The target is tail protein X from Roseobacteraceae, a small protein whose sequence here may be only one domain of the whole. The binder is a 91-residue minibinder built mostly from helices.

Target sequence: MKYRTEKGDVLDAICAAHYGANGFDLQKVLAANMGLAALGPVFPRGIMIELPEDARIDPKPQMIRLVD

Starting binder sequence: QAPFPVSFEDFANYPGLDPGMREMTRAAFSFIESNEKFDLDNPEDIKEIVRDFMERIRDLDEEMRRELRAVFIHAIAVIYEAAQERRRRRQ

Here is the predicted structure of the unmutated complex.
Amino acid sequence: MKYRTEKGDVLDAICAAHYGANGFDLQKVLAANMGLAALGPVFPRGIMIELPEDARIDPKPQMIRLVD
Amino acid sequence: QAPFPVSFEDFANYPGLDPGMREMTRAAFSFIESNEKFDLDNPEDIKEIVRDFMERIRDLDEEMRRELRAVFIHAIAVIYEAAQERRRRRQ
């Protein structure tokens, strides 16, 4: 999925809003977005950020995995 | 081979850093450098180093901690991209 930044966006806040409270894999987001470091800690408006689905950390139904 | 792919000078001169953020960026770089076993490809290592950094600054107010977290995440991105670029451009 792609996200277009607003002025003042920061990477971890963008990811937290998209991936949710269970967290995300920052390394996978960085790997999908080579070149973000040049923008500094706070982004300008109009930057396209790739938010890979495999960076999402799913809520684990670990209590019931053995059923399957 | 150097433990980190970027020098402190390259990191400290990154655009958009004011003097206060530069000192925290220097602390972040030094903190990451002292973790010789830090693996940029291991998400648990990244989460641990961010957690340790946030614990170190826990006595600051929430707004300052939020800003420093953004700077620290950016520092990780800089180090990650420099490492990947050096691997691609090896002689």

The binding site on the target is largely greasy. Helical residues L11, L26, L30, A31, L36, A37, A38 and L39 supply most of it, and loop residues V10, F24, M34, G35, G40, P41 and V42 fill it out. Q27 adds a polar spot, and D12 and D25 add negative charge.

The binder's last helix supplies most of the interface. Its R69 forms a salt bridge with target D12, I73 and Y80 cover the leucine-rich helix, and H74 and E81 hydrogen-bond to target backbone around A37. From the preceding helix, I46 sits against L26 and Q27. No binding measurements stand behind what follows; structures and outcomes alike are computed.

Each round starts from the incumbent, the best design so far.

### Round 1: P43→S, H74→Y, E81→D

In the starting binder, P43 rests against target D25. H74 contacts A37, G40 and P41 and hydrogen-bonds to the backbone of A37. E81 lies along M34, G35 and A37 and hydrogen-bonds to the backbone of G35, L36 and A37. Together, these substitutions are expected to improve binding, and all three are carried forward.

S43 now hydrogen-bonds to D25 and Q27, Y74 keeps every contact of the histidine, and D81 keeps the backbone hydrogen bonds while leaving M34. A likely contributor is the polar serine, which can hydrogen-bond where proline's side chain cannot, but the three effects are not separated.

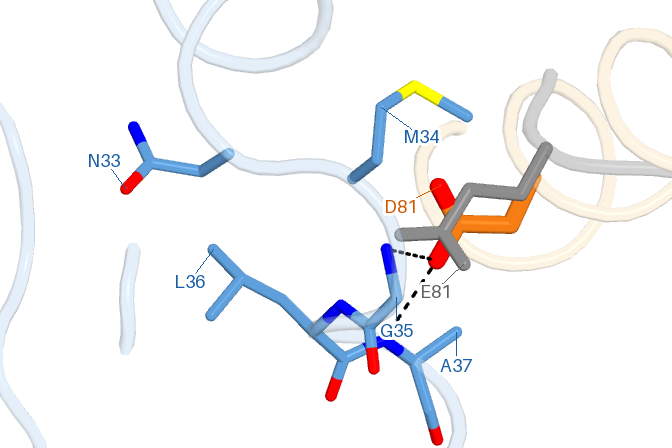
Close-up of E81→D, with the old side chain in gray, the new one in orange, and target residues N33, M34, G35, L36 and A37 in blue. Dashes in these pictures mark polar contacts in a single prediction; the text follows the consensus of the predictions, so the two can differ.

### Round 2: D41→N, I73→D, A77→S, Y80→R

D41 lightly touches target Q27, and A77 does the same to L30 and A37. I73 is buried against D12 and L26, and Y80 against L30, A31 and M34. It is this set of four whose consequences for binding are reported here: predicted binding worsens severely, and the incumbent stays.

The model no longer settles on a reliable placement, so there are no new contacts to read. I73→D probably hurts, since it puts a negative charge beside the target's own D12 and removes a greasy side chain from L26.

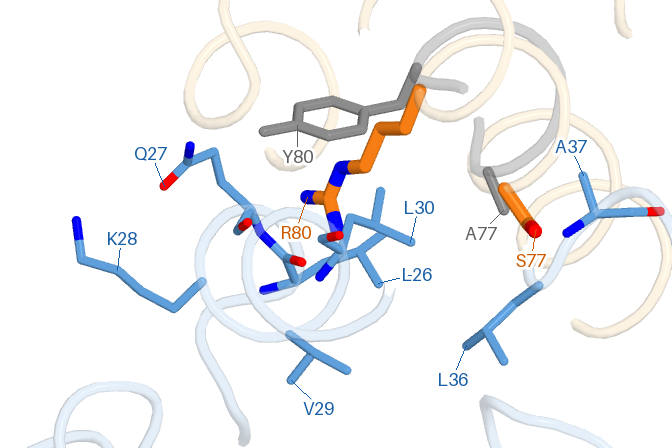
Close-up of Y80→R and A77→S, laid onto the earlier design's pose, near target residues L26, Q27, K28, V29, L30, L36 and A37.

### Round 3: S43→Y, A70→W

S43 hydrogen-bonds to target D25 and Q27, while A70 makes slight contact with V10 and D12. The modeled complex suggests that the pair, versus the incumbent, greatly loosens binding to the target. Neither substitution is kept.

No dependable pose emerges for the variant. Both replacements are far larger than the residues they displace, so crowding is a plausible cause, though the round cannot say at which position.

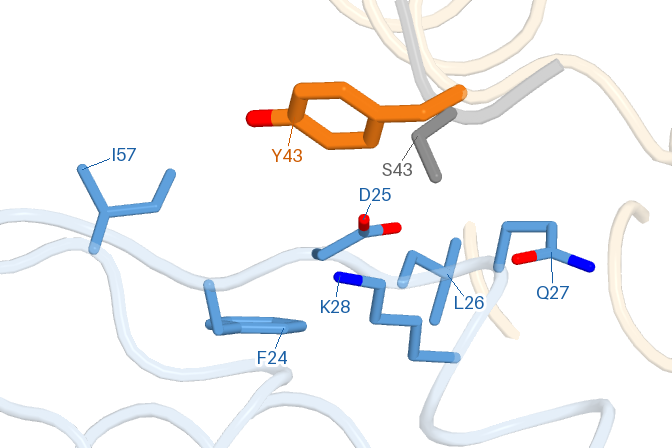
Close-up of S43→Y near target residues F24, D25, L26, Q27, K28 and I57.

### Round 4: R69→E, I76→V, Y80→H

R69 lies against target D12 and forms a salt bridge with it. I76 sits on L26, and Y80 covers L30, A31 and M34. Quick pass on the trio: it seems to hurt binding badly, by prediction, and the incumbent is unchanged.

The binder's placement becomes uncertain. R69→E swaps attraction to D12 for repulsion between like charges, which probably contributes; the shares of the other two remain unknown.

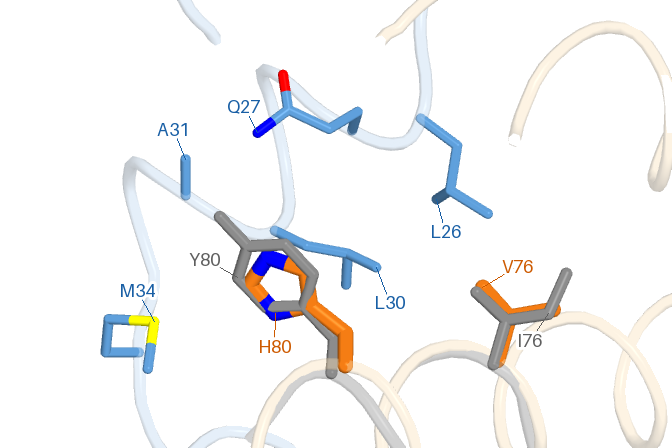
Close-up of Y80→H and I76→V near target residues L26, Q27, L30, A31 and M34.

### Round 5: P15→F, S43→N, Y74→I

P15 only brushes target A38 and G40. S43 hydrogen-bonds to D25 and Q27. Y74 hydrogen-bonds to the backbone of A37 and rests on A37, G40 and P41. Made together, these substitutions are expected to weaken binding by a wide margin, so none is adopted.

Here the interface can still be read. F15 reaches A38, L39 and G40, and N43 contacts D25 and hydrogen-bonds to the backbone of L26. I74 keeps its greasy contacts and adds F43, but loses the hydrogen bond to A37. That loss may matter, since isoleucine's side chain has no polar group to replace it.

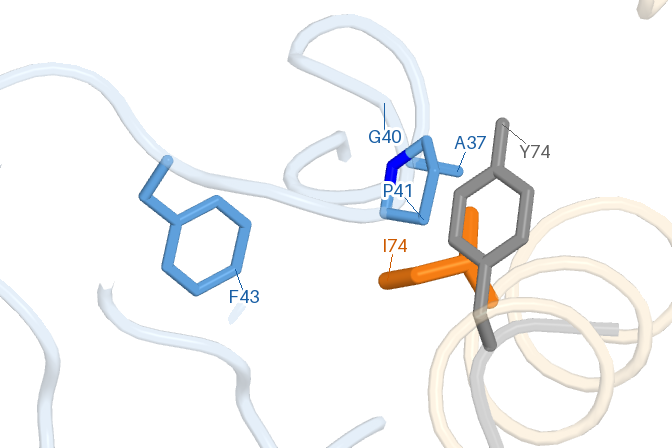
Close-up of Y74→I near target residues A37, G40, P41 and F43.

### Round 6: S34→E, D41→L, E62→G, I73→V

S34 and E62 have no steady contact with the target. D41 lightly touches Q27, and I73 sits against D12 and L26. It is this group whose consequences for binding are reported here: predicted binding improves, and all four substitutions join the incumbent.

V73 retains D12 and L26 and also meets L11, while L41 touches Q27 no more firmly than the aspartate did. Elsewhere, the binder's Y14 gains contact with L39 and a hydrogen bond to the backbone of G40, and S43 comes to rest on Q27. Valine is still greasy, which suits L11 and L26, but the gain cannot be assigned to any one substitution.

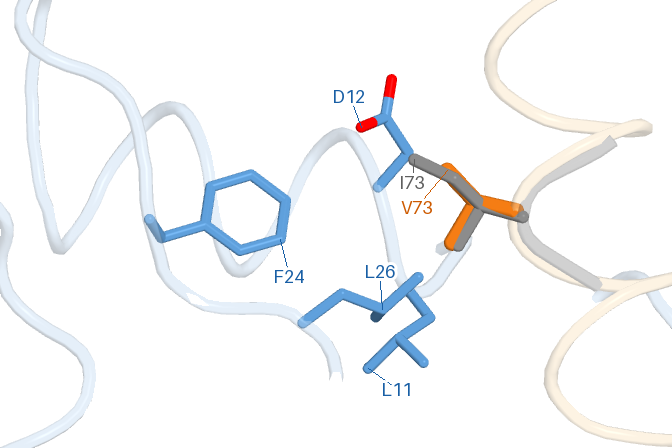
Close-up of I73→V near target residues L11, D12, F24 and L26.

### Round 7: F11→L, L17→V, I76→N

F11 makes marginal contact with target P41, L17 sits more firmly on the same proline, and I76 presses on L26. The modeled complex suggests that this trio, versus the incumbent, loosens binding to the target dramatically. The incumbent stands.

The variant has no trustworthy pose. I76→N places a polar side chain against a leucine, a probable part of the problem, although the two smaller greasy residues may also contribute.

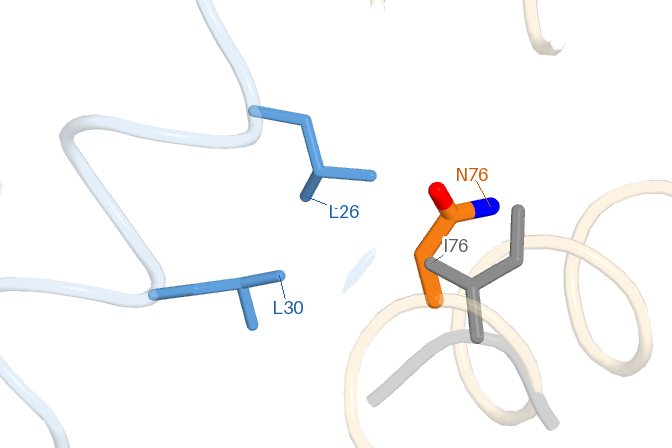
Close-up of I76→N near target residues L26 and L30.

### Round 8: I46→Y, R69→I, Y80→I, Q84→S

I46 rests on target L26 and Q27, and R69 holds its salt bridge with D12. Y80 hydrogen-bonds to Q27 and covers L30, A31 and M34, while Q84 lies against M34. Quick pass on all four: they seem to hurt binding heavily in the prediction, and none is retained.

The model finds no placement it can stand behind. Isoleucine at 69 cannot pair with D12's charge, and isoleucine at 80 cannot make tyrosine's hydrogen bond; either loss could contribute.

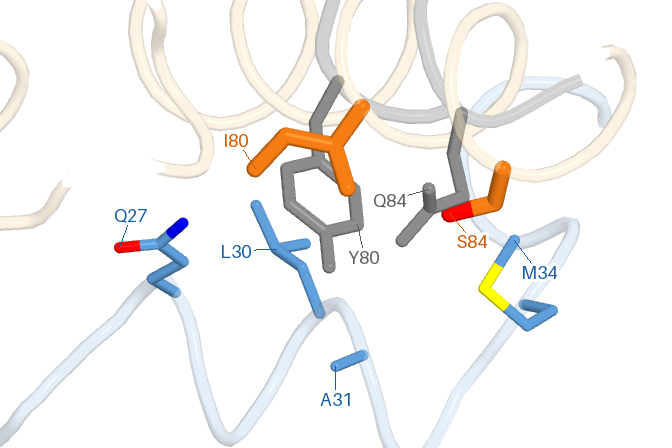
Close-up of Y80→I and Q84→S near target residues Q27, L30, A31 and M34.

### Round 9: T25→L, K47→R

T25 has no steady contact with the target. K47 lies against D25 and forms a salt bridge with it. This pair is expected to improve binding, and both substitutions are carried forward.

The contacts do not explain the gain. R47 keeps its positive charge but only grazes D25, L25 still touches nothing on the target, and Y14 gives up L39.

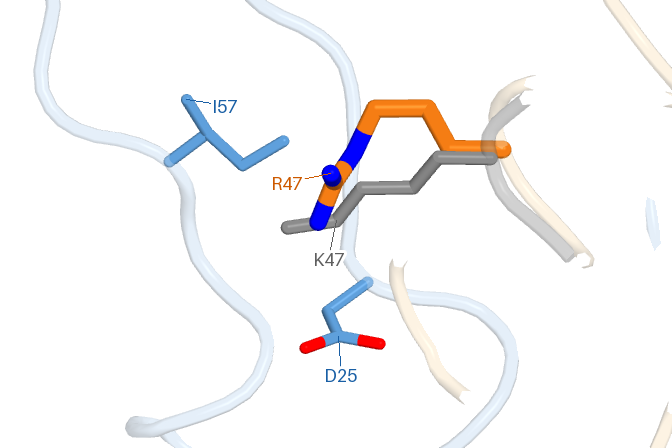
Close-up of K47→R near target residues D25 and I57.

### Round 10: M24→S, I46→A

M24 has no steady contact with the target, whereas I46 sits on L26 and Q27. It is this pair whose consequences for binding are reported here: predicted binding worsens greatly, and the incumbent remains.

Confidence in the pose is lost. Alanine offers L26 much less greasy surface than isoleucine, a likely factor, but M24→S cannot be cleared of blame.

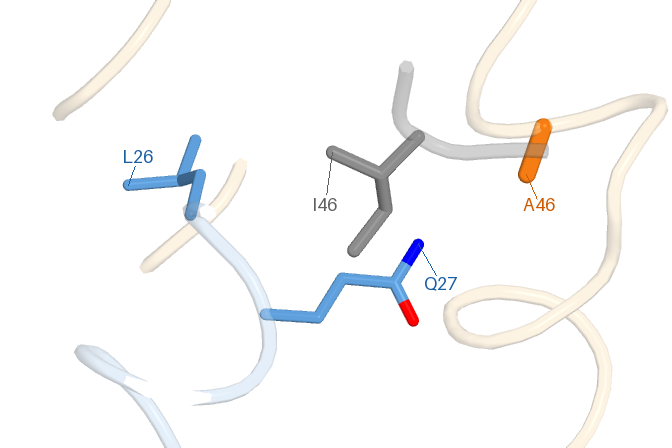
Close-up of I46→A near target residues L26 and Q27.

### Round 11: L17→D, L41→A, I46→A, I76→F

L17 and L41 make only faint contact, with target P41 and Q27 respectively. I46 covers L26 and Q27, and I76 rests on L26. The modeled complex suggests that these four, versus the incumbent, loosen binding to the target by a large margin. All are dropped.

F76 reaches both L26 and L30, and A41 hydrogen-bonds to Q27 through its own backbone. Against that, A46 keeps Q27 but loses L26, D17 has no steady contact, M21 leaves P41, and S43 loses both D25 and Q27. The smaller side chain at 46 probably contributes, and F76's added reach does not rescue the set.

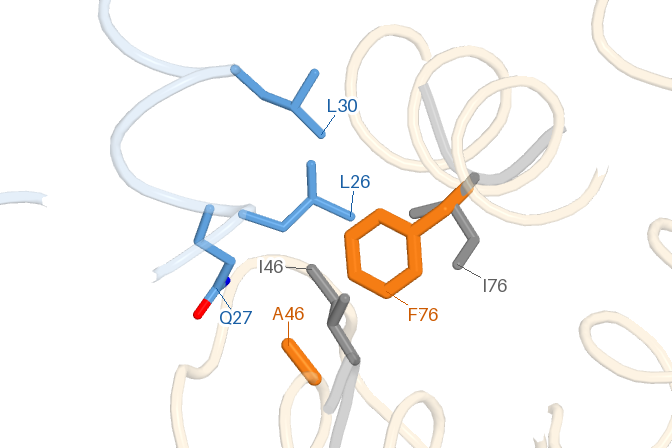
Close-up of I76→F and I46→A near target residues L26, Q27 and L30.

### Round 12: R69→K, A70→L, A77→H, D81→S

R69 forms the salt bridge with target D12, A70 sits on V10, and A77 lightly meets L30 and A37. D81 contacts G35 and A37 and hydrogen-bonds to the backbone of G35, L36 and A37. Quick pass on the group: it seems to hurt binding severely, as predicted, and the incumbent holds.

No reliable pose results. Lysine preserves the positive charge at 69, so charge loss there is not the explanation; bulkier side chains at 70 and 77 may crowd the interface.

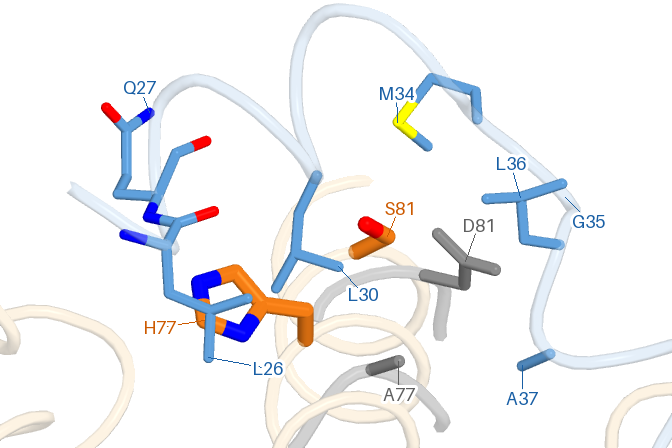
Close-up of D81→S and A77→H, laid onto the earlier design's pose, near target residues L26, Q27, L30, M34, G35, L36 and A37.

### Round 13: N42→S, R87→K

Neither N42 nor R87 has a steady contact with the target. The pair is expected to weaken binding markedly, and the incumbent is kept.

S42 now brushes Q27, and K87 still touches nothing. Nearby, S43 exchanges its packing against Q27 for a hydrogen bond to it, and M21 loses P41. These modest shifts do not account for so large a drop.

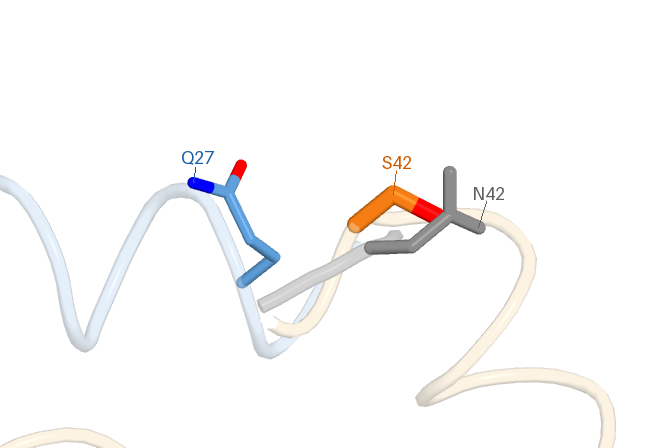
Close-up of N42→S near target residue Q27.

### Round 14: I46→S, R69→H, A70→L, Q84→W

I46 rests on target L26 and Q27, R69 pairs with D12, A70 meets V10, and Q84 lies along M34. It is this foursome whose consequences for binding are reported here: predicted binding worsens drastically, and nothing is carried forward.

The pose is again unreliable. I46→S puts a small polar side chain against L26, which probably costs greasy contact, but three other interface positions change with it.

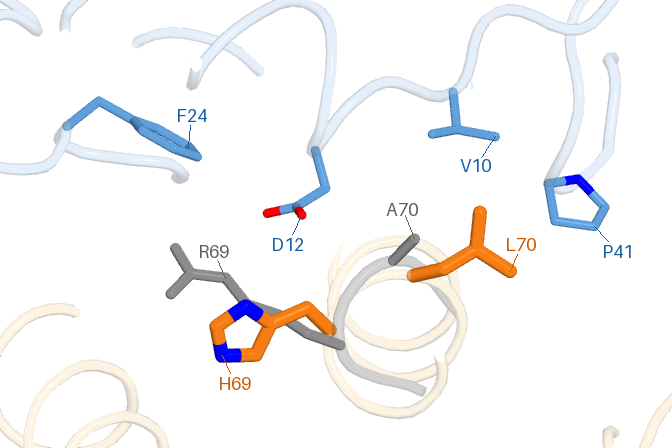
Close-up of A70→L and R69→H near target residues V10, D12, F24 and P41.

### Round 15: P3→L, D52→R

Neither P3 nor D52 has a steady contact with the target. The modeled complex suggests that the pair, versus the incumbent, does not appreciably change binding to the target, and the incumbent stays as it is.

L3 and R52 also remain clear of the target, which fits the flat result.

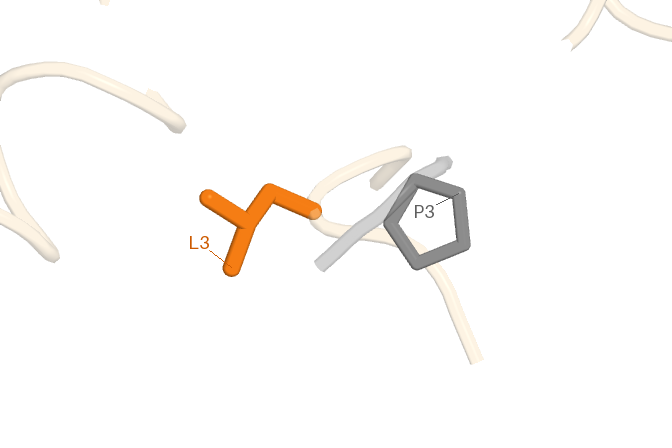
Close-up of P3→L, with no target residue close enough to be drawn.

### Round 16: Q1→M, I46→A, R90→A

Q1 and R90 have no steady contact with the target, while I46 covers L26 and Q27. Quick pass on the trio: it seems to hurt binding strongly, by prediction, and the incumbent is retained.

A46 only grazes Q27 and no longer meets L26. A77 gains L30, and Y80 trades its hydrogen bond with Q27 for packing. Lost greasy surface at 46 is the likeliest reason, since M1 and A90 touch nothing.

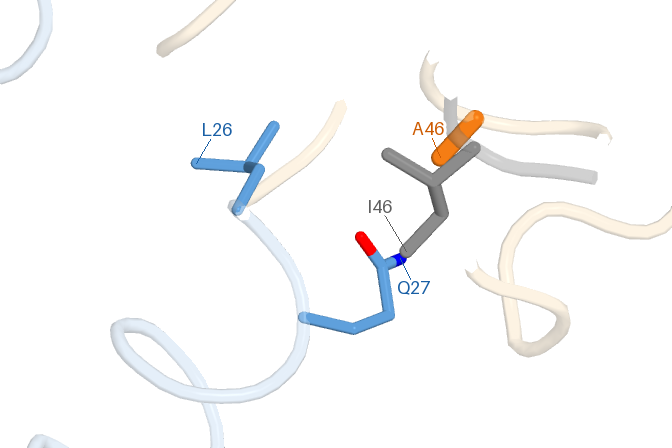
Close-up of I46→A near target residues L26 and Q27.

### The final design

The best design is the incumbent set in round 9. It carries T25→L, S34→E, D41→L, P43→S, K47→R, E62→G, I73→V, H74→Y and E81→D, and is predicted to bind far better than the starting design.

Final binder sequence: QAPFPVSFEDFANYPGLDPGMREMLRAAFSFIEENEKFDLLNSEDIREIVRDFMERIRDLDGEMRRELRAVFVYAIAVIYDAAQERRRRRQ

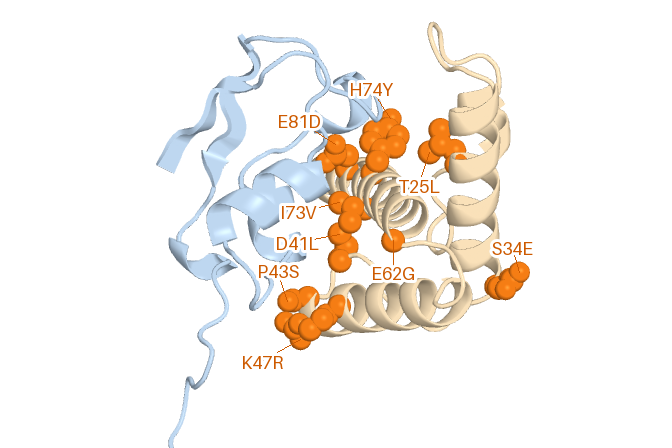
The whole final complex, with the target in pale blue, the binder in pale orange, and side chains that differ from the start as orange spheres.

### What this target wants from a binder

The predictions favor greasy, well-fitted side chains against target L26 and its neighbors. Isoleucine at binder position 46 is the clearest case: alanine, serine and tyrosine all appear only in rounds with large predicted losses, though always with company. Position 76 follows the same pattern, with valine, asparagine and phenylalanine all in losing sets. At 73, valine belongs to an improved set and aspartate to a failed one.

Arginine at 69, facing D12, is best left alone. Glutamate, isoleucine, lysine and histidine all occur in failed combinations, so positive charge alone may not be enough. Tyrosine at 80, which spans L30, A31 and M34, is likewise never replaced successfully by arginine, histidine or isoleucine.

Around A37, the predictions favor side chains that hydrogen-bond to the target's backbone: tyrosine at 74 and aspartate at 81. Near D25 and Q27, a small polar serine at 43 fares better than the sets carrying tyrosine or asparagine. Alanine at 70 and 77 is the safer choice, as larger replacements appear only in failures.

What to avoid, then, is negative charge facing D12, polar or undersized residues against L26, and added bulk where the fit is already close. Most of these lessons come from grouped substitutions and remain tentative. Positions away from the target also deserve care: P3→L with D52→R is predicted to be harmless, yet N42→S with R87→K is costly for reasons the contacts do not reveal.